Interviewer: The target is a Streptomyces protein containing an alpha-1,4-glucan:maltose-1-phosphate maltosyltransferase C-terminal domain, and the binder is an antibody Fv, numbered sequentially along each chain.

Target, possibly a single domain: MRDLHFHHADKDEVIVYSKRSGSNTVLVVANLDPHHTQEATVSLDMPQLGLDWHESVPVCDLLTGETYHWGRANYVRLEPGRRPAHVFSVLRPSTPQIGGSPTT

Starting antibody: VH: QVQLQESGPGLVKPSETLSLTCTVSGGSIDGYRWSWIRQPPGKGLEWIGYIDSVGDTKYNPSLKSRVTISVDTAKNQFSLNLNSVTAADTAVYYCARAQPPAGGGGTADIALDVWGQGTPVTVSS VL: DIVMTQSPLSLPVTPGEPASMSCRSSQSVETSNGVVFLDWYLQKPGQSPQLLIYLLDIRASGVSDRFSGSGSGTNFTLKISRVEAEDVGVYYCMQSLKTPYTFGPGTKVDIK

Predicted starting complex, target first:
């Protein structure tokens, strides 16, 4: 899979990119400054993630297990000594089943 | 509910420093961007600048050499200093919070979702 | 600086009727990825501004669904589907893409 995309951050020291591999979408947000904490607004190219512009979806940080709800613009705080990056798995809601068993 | 309240002198002499403080109650100052905005009498709004909880600042270039914004997390306050004021600095001054940061699908742009009541400042001899 | 303009500067309205106002930016206020950083505020008489719409078309918490935002490029619109007496005041657009963040001059909405 060569589905690599860069997204926008309002701080030069913050890089944001996503990679899709089959049904998996990983979103990386990293502070490139090893000395200073950065707070930034991260703007996502929602169609490139397979999402609608008005969606808010759960993202799970694979490094910490924390879950956030992300949309087209999001806040990050990236501390070099504690949390220099997020590596998110983008979680999509299960499709509702009509008349069937609950989805897993 | 988060509330913001500006405080400081309402009258400042020309060439002196305008000093204002915004007190945040009902919530933490951490994790947000905090802005100052002003509105001259009968005119529109002018963004002055912001500070985040780690001290990173952005200022309107028209004011950059005269403005300092600072934060005191222990007191849950942030402040504005504007040096060398003139009559052109007469305005109502507002403090405001940028929208809540990350967490649950929150939007994190500079949209100002909570404003103080505003404090009028007159620059006059 | 990105210059914001608004029209009309004065908008007389009739309760129960729709209303519409425009905002224009001197350059694009969207990221290369298409996220539009355009916000709308209402300043009611004697009050502080309050956020209505952010990121072009998202209503702020507690804002009536009578308000909607739209637009693209450099042209933006705020609509009120049914005007109420409480809607009087000055409506400001603001761009929040690039510092210095800049407001339009406002559209003053009054009851006819």
């Amino acid at each position: 899979m060569r589905d690599l995309h860069f997204h926008h951050a309002d701080k030069d020291e913050v890089i944001v990119y996503s990679k899709r591999s089959g049904s998996n979408t990983v979103l990386v947000v990293a502070n490139l400054d090893p000395h200073h904490t950065q707070e930034a607004t991260v703007s996502l190219d929602m169609p490139q993630l397979g999402l609608d512009w008005h969606e808010s979806v759960p993202v799970c940080d694979l490094l910490t297990g924390e879950t956030y709800h992300w949309g087209r613009a999001n806040y990050v705080r990236l501390e070099p000594g504690r949390r220099p990056a997020h590596v998110f798995s983008v979680l999509r809601p299960s499709t509702p089943q009509i008349g069937g068993s609950p989805t897993t | 509910q988060v509330q913001l309240q500006e405080s400081g002198p309402g009258l400042v002499k020309p060439s002196e420093t305008l000093s204002l403080t915004c007190t945040v109650s009902g919530g933490s100052i951490d994790g947000y961007r905090w802005s100052w905005i002003r509105q001259p009498p009968g005119k529109g709004l002018e963004w002055i600048g912001y500070i985040d909880s780690v001290g990173d600042t952005k200022y309107n270039p028209s004011l950059k050499s005269r403005v300092t914004i600072s934060v005191d997390t222990a007191k849950n306050q942030f402040s504005l200093n504007l040096n060398s004021v003139t009559a052109a600095d007469t305005a109502v001054y507002y403090c405001a919070r940028a929208q809540p940061p990350a967490g649950g699908g929150g939007t994190a742009d500079i949209a100002l979702d909570v404003w103080g009541q505003g404090t009028p400042v007159t620059v006059s001899s | 600086d990105i210059v914001m303009t608004q029209s009309p500067l004065s908008l007389p309205v009739t309760p129960g009727e729709p209303a519409s106002m425009s905002c224009r930016s001197s350059q694009s206020v969207e990221t290369s990825n298409g996220v539009v950083f355009l916000d709308w505020y209402l300043q009611k008489p004697g009050q502080s501004p309050q956020l209505l719409i952010y990121l072009l078309d998202i209503r702020a918490s507690g804002v009536s669904d009578r308000f909607s935002g739209s637009g693209s490029g450099t042209n933006f619109t705020l609509k009120i589907s049914r005007v109420e007496a409480e809607d009087v005041g000055v409506y400001y657009c603001m761009q929040s893409l690039k510092t210095p963040y800049t407001f339009g001059p406002g559209t003053k909405v009054d009851i006819k």

Where do they meet?

Designer: On target strands carrying E39, T41, S43 and Y75, and loops carrying charged residues such as D10, K11 and R72. Antibody residues are marked heavy or light; all others are the target's. Every structure and outcome here is computed rather than measured.

Interviewer: Heavy Y32, in CDR-H1, only grazes E39. Does heavy Y32→L improve or worsen binding?

Designer: Neither; it looks neutral in the prediction, so the parent sequence, our running best, stays. Leucine rests against Y75, but heavy G106 loses a backbone hydrogen bond to H69, perhaps cancelling the gain.

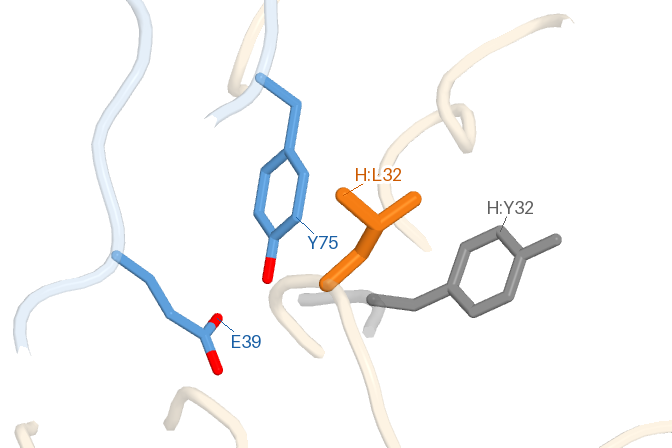
Heavy Y32→L beside E39 and Y75, with the old side chain gray, the new one orange and target residues blue. Only one of the repeated predictions is pictured each time, with dashes for its possible hydrogen bonds; the text counts only contacts that most of the models share.

Interviewer: In CDR-H3, heavy G103 brushes Y68 and heavy T107 brushes A73; light N33, in CDR-L1, lies against D45. With heavy G103→M, heavy T107→V and light N33→Y, would binding get stronger?

Designer: No, it is predicted to weaken sharply, and the mutant is dropped. No reliable pose emerges, so contacts cannot show which substitution is responsible.

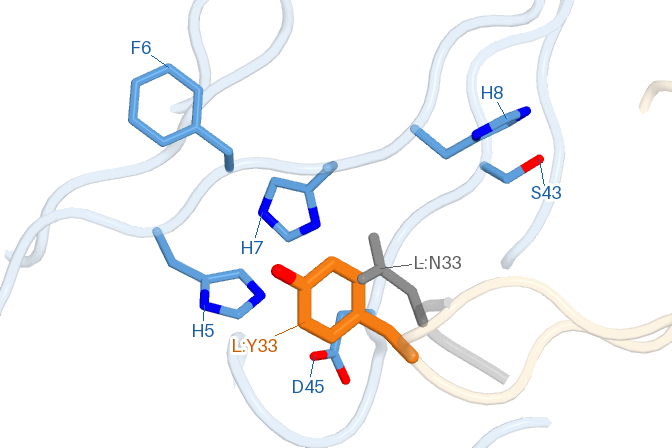
Light N33→Y with H5, F6, H7, H8, S43 and D45.

Interviewer: Light D57, in CDR-L2, hydrogen-bonds to H54 and forms a salt bridge with R72. Is light D57→Q harmful or helpful?

Designer: Very harmful, by the prediction, so aspartate stays. The antibody can no longer be placed with confidence. Glutamine is longer and uncharged, which suggests that pairing a short acid with R72 matters.

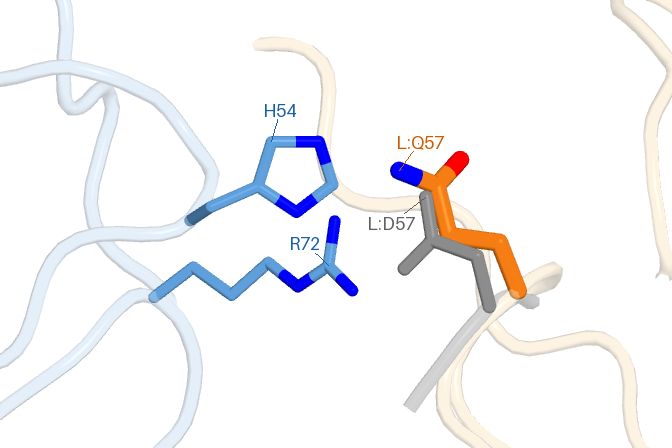
Light D57→Q with H54 and R72.

Interviewer: Back to light N33, against D45. Does binding get worse or better with light N33→T?

Designer: Better, the prediction says, and this becomes the parent sequence. Threonine nestles among H7, H8, S43, L44 and D45 and hydrogen-bonds to the S43 backbone. Its compact pairing of methyl and hydroxyl probably suits this partly polar niche.

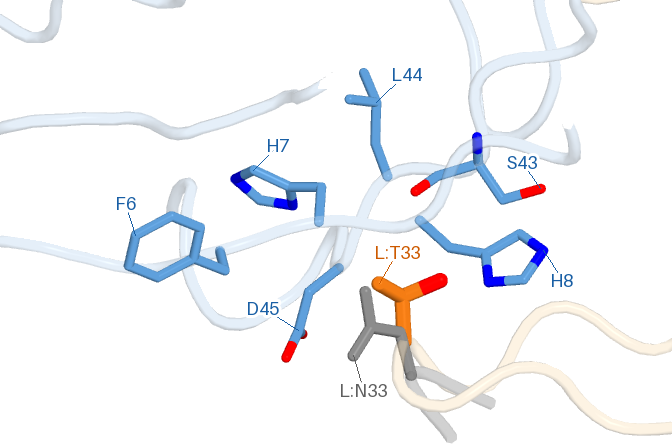
Light N33→T with F6, H7, H8, S43, L44 and D45.

Interviewer: Heavy G104, in CDR-H3, skims H69 and W70. Does heavy G104→E improve binding?

Designer: Yes, as modelled, and it is carried forward. The glutamate has no consistent target contact in this mutant, so contacts don't explain the gain.

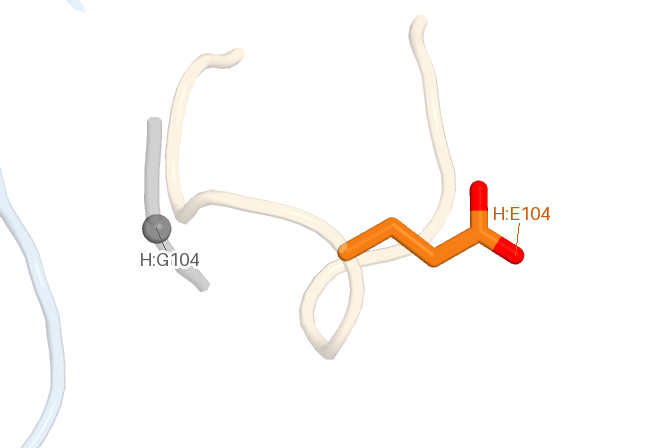
Heavy G104→E, with the old binder laid onto the new pose and no target residue near enough to draw.

Interviewer: Heavy G31, in CDR-H1, has only faint contact with E39 and Y75, as heavy G105 has with H69 and heavy D109 with T41. Do heavy G31→R, G105→V and D109→K together improve or worsen binding?

Designer: They improve predicted binding, and all join the parent sequence. The valine settles against Y68, W70, H86 and F88, while the arginine remains peripheral and the lysine finds no lasting partner. Heavy Y32 gains hydrogen bonds to E39 and T41 and packing against Y75, though heavy D52 stops packing against E39. Covering the aromatic patch with valine plausibly helps, but no substitution is isolated.

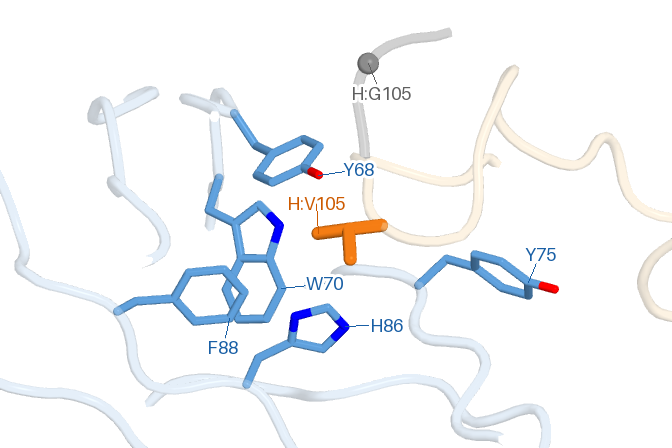
Heavy G105→V with Y68, W70, Y75, H86 and F88, the old binder laid onto the new pose.

Interviewer: Light T33 occupies its niche, light F37 in CDR-L1 leans on T41, and light L55 in CDR-L2 touches A73 and hydrogen-bonds through its backbone to R72. Would light T33→N, F37→V and L55→V strengthen binding?

Designer: No, modelled binding weakens greatly, so none is kept. Asparagine bonds to the F6 backbone but retains only D45 of threonine's partners. Light V37 loses T41, light V55 merely rests against R72, and light T31 leaves S43. The combined losses probably loosen the light chain's hold.

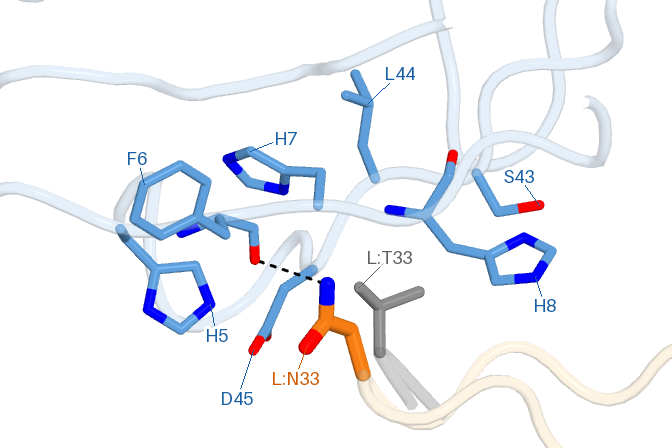
Light T33→N with H5, F6, H7, H8, S43, L44 and D45.

Interviewer: Heavy S53, in CDR-H2, hydrogen-bonds to E39 and R77, heavy G106 pairs backbones with Y75, and light G34 grazes W53. Is combining heavy S53→F, heavy G106→E and light G34→T harmful or helpful?

Designer: Severely harmful in the prediction; the parent sequence stands. Phenylalanine keeps only the backbone bond to E39, glutamate loses the Y75 pairing, and the new threonine hardly reaches W53. Light T33 also loses H8. The missing hydrogen bonds are a likely cause, though the blame can't be divided.

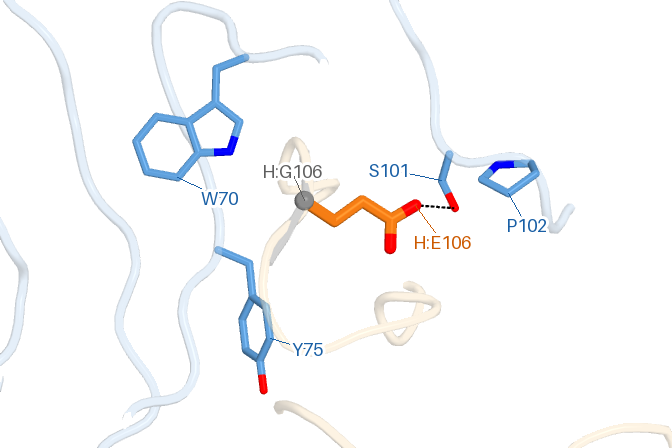
Heavy G106→E with the target's W70, Y75, S101 and P102.

Interviewer: Heavy Y32 now bonds to E39 and T41 and lies against Y75. Does binding get worse or better with heavy Y32→W?

Designer: Most likely neither, as computed, so tyrosine stays. Tryptophan keeps the backbone bond to E39 and spreads over E39, A40, T41 and Y75. That packing may offset the lost hydrogen bond to T41.

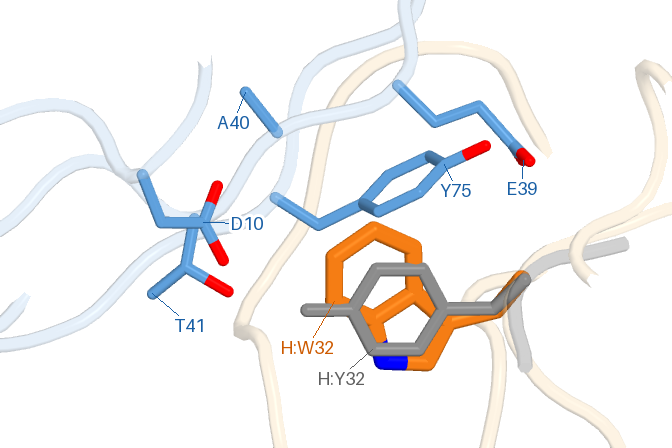
Heavy Y32→W with D10, E39, A40, T41 and Y75.

Interviewer: Heavy G103 skims Y75, heavy V105 covers the aromatic patch, and light S32 brushes H8. Do heavy G103→R, heavy V105→L and light S32→N improve binding?

Designer: No, they are predicted to be roughly neutral and aren't kept. Arginine reaches Y68, leucine trades W70 for V76, and asparagine stays marginal. Heavy Y32 and light D57 gain some packing, but heavy E104 loses the backbone bond and packing it has by now with R77. Gains and losses may balance.

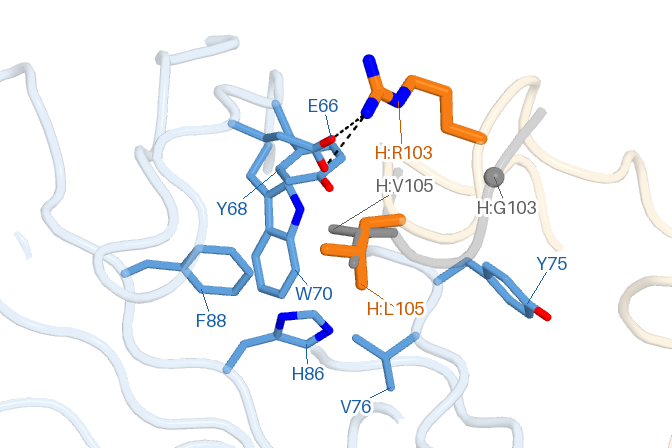
Heavy V105→L and G103→R with E66, Y68, W70, Y75, V76, H86 and F88.

Interviewer: Light G34 scarcely meets W53. Does light G34→A improve or worsen binding?

Designer: Neither, by the prediction, so glycine remains. The added methyl meets W53 while light T33 loses H8, possibly an even trade.

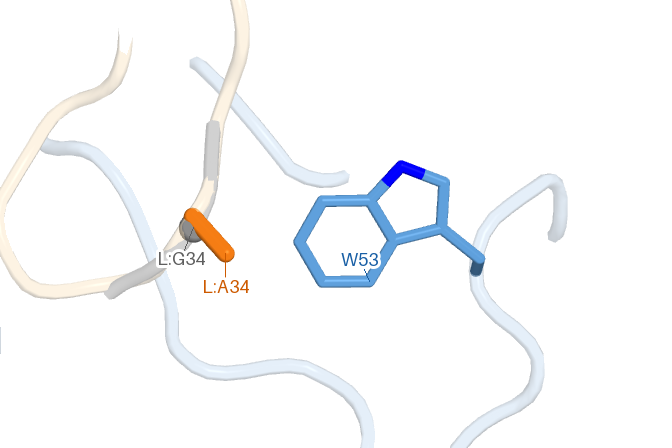
Light G34→A with W53.

Interviewer: Light F37 leans on T41. If the antibody carried light F37→L, would binding get stronger?

Designer: No, it is expected to weaken instead, so phenylalanine stays. Leucine makes no stable contact, and heavy Y32 loses its hold on E39, T41 and Y75, despite new contacts for heavy D52 and G106. The ring may support the fit of both chains.

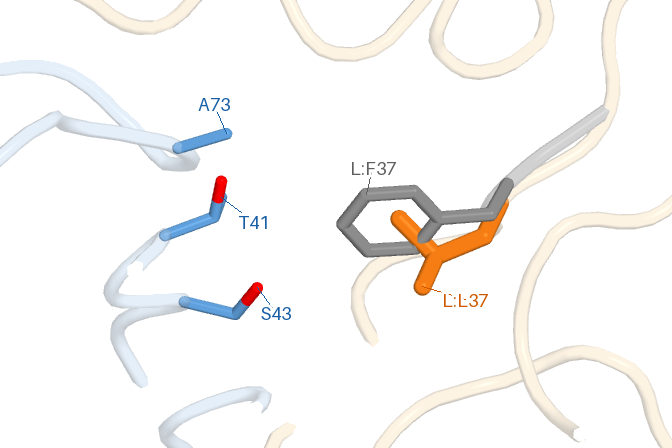
Light F37→L with T41, S43 and A73.

Interviewer: In CDR-H3, heavy T107 hydrogen-bonds to the H69 backbone, while heavy A111 has no regular target partner. Is heavy T107→I with heavy A111→G harmful or helpful?

Designer: Helpful, as predicted, and both enter the parent sequence. Isoleucine lies against H69 and W70, and glycine stays out of contact. Heavy E104 gains a salt bridge with R77, heavy A108 trades Y75 packing for A73, and heavy I110 eases off T41. A hydrophobic side chain may suit those rings, or glycine may let the loop resettle; the effects aren't separated.

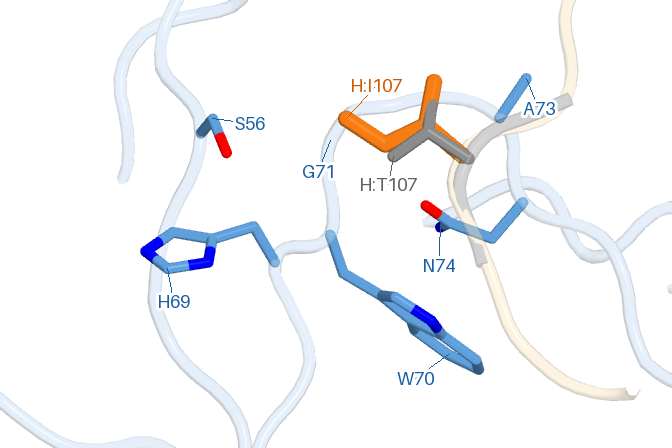
Heavy T107→I with S56, H69, W70, G71, A73 and N74.

Interviewer: Heavy Q99, early in CDR-H3, makes no persistent target contact. Does binding get worse or better with heavy Q99→G?

Designer: Most likely neither, as modelled, so it isn't adopted. Glycine makes no contact either. Heavy P100 gains packing against Y75, perhaps compensating as heavy Y32 loses its contacts with E39, T41 and Y75.

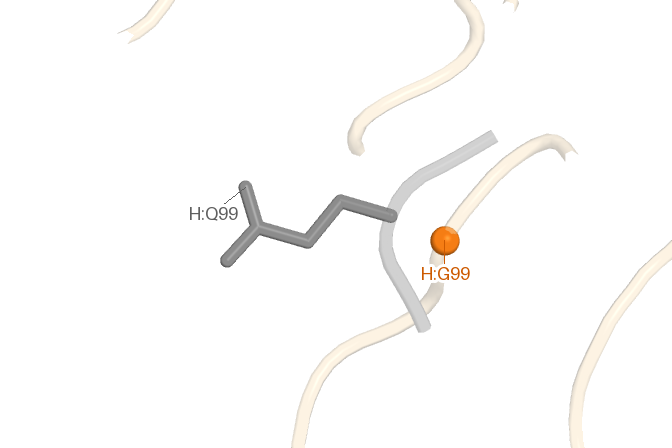
Heavy Q99→G, with no target residue near enough to draw.

Interviewer: Heavy R31 now rests against Y75, heavy I110 grazes T41, and light I58, in CDR-L2, lies along R72. Do heavy R31→G, heavy I110→N and light I58→E improve binding?

Designer: No, they make predicted binding worse and are dropped. Asparagine hydrogen-bonds to T41 and glutamate forms a salt bridge with R72, but glycine gives up the Y75 packing. Heavy E104 also loses its R77 salt bridge, heavy Y32 its E39 bond, and light T33 its H8 contact. Those losses seem to outweigh the new polar pairs.

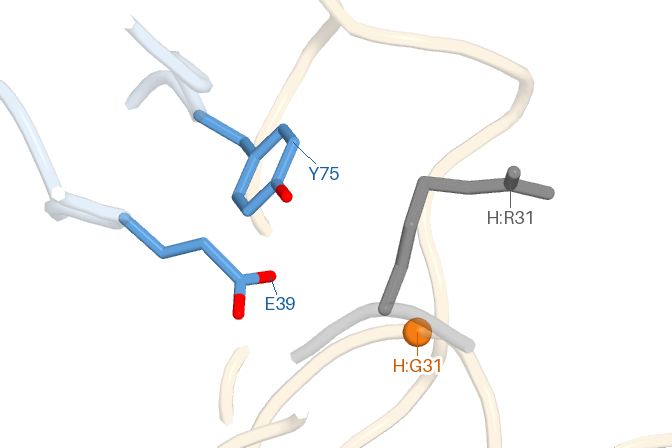
Heavy R31→G with E39 and Y75.

Interviewer: Which design comes out best?

Designer: The one with light N33→T and heavy G31→R, G104→E, G105→V, T107→I, D109→K and A111→G. It is predicted to bind far better than the start, with a confidently modelled interface.

Its sequence: VH: QVQLQESGPGLVKPSETLSLTCTVSGGSIDRYRWSWIRQPPGKGLEWIGYIDSVGDTKYNPSLKSRVTISVDTAKNQFSLNLNSVTAADTAVYYCARAQPPAGEVGIAKIGLDVWGQGTPVTVSS VL: DIVMTQSPLSLPVTPGEPASMSCRSSQSVETSTGVVFLDWYLQKPGQSPQLLIYLLDIRASGVSDRFSGSGSGTNFTLKISRVEAEDVGVYYCMQSLKTPYTFGPGTKVDIK

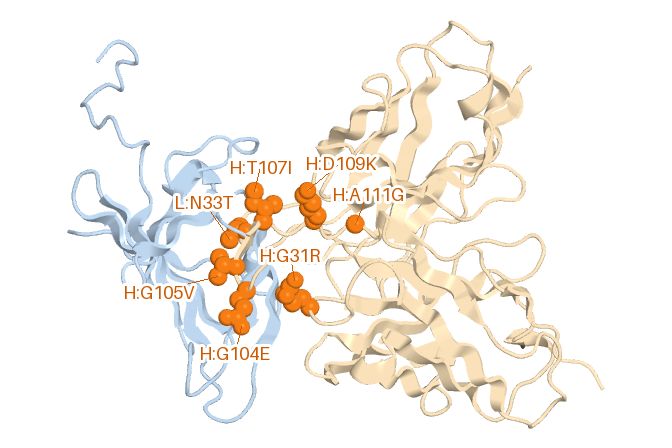
The whole final complex, target pale blue and binder pale orange, with side chains that differ from the start as orange spheres.

Interviewer: What does this target want from a binder?

Designer: The predictions favor a CDR-H3 that pairs its backbone with the target's: heavy E104 with R77, heavy G106 with Y75, and heavy A108 with A73. They favor aliphatic side chains on the neighboring rings, with valine or perhaps leucine at heavy 105 and isoleucine at heavy 107, though that evidence comes from combined substitutions.

They also favor matched charges: light D57 with R72, heavy E104 with R77 and R82, and, untested by substitution, heavy R33 with D10 and heavy D52 and D56 with K11. Small hydroxyl side chains fit at light 33 and heavy 53, and phenylalanine at light 37, while heavy 32 tolerates other large residues.

They argue against neutralizing light D57 or shrinking light F37 and, less certainly, against bulk at light 33, heavy 53 or heavy 106. A new hydrogen bond or salt bridge need not improve predicted binding when existing contacts are lost alongside it.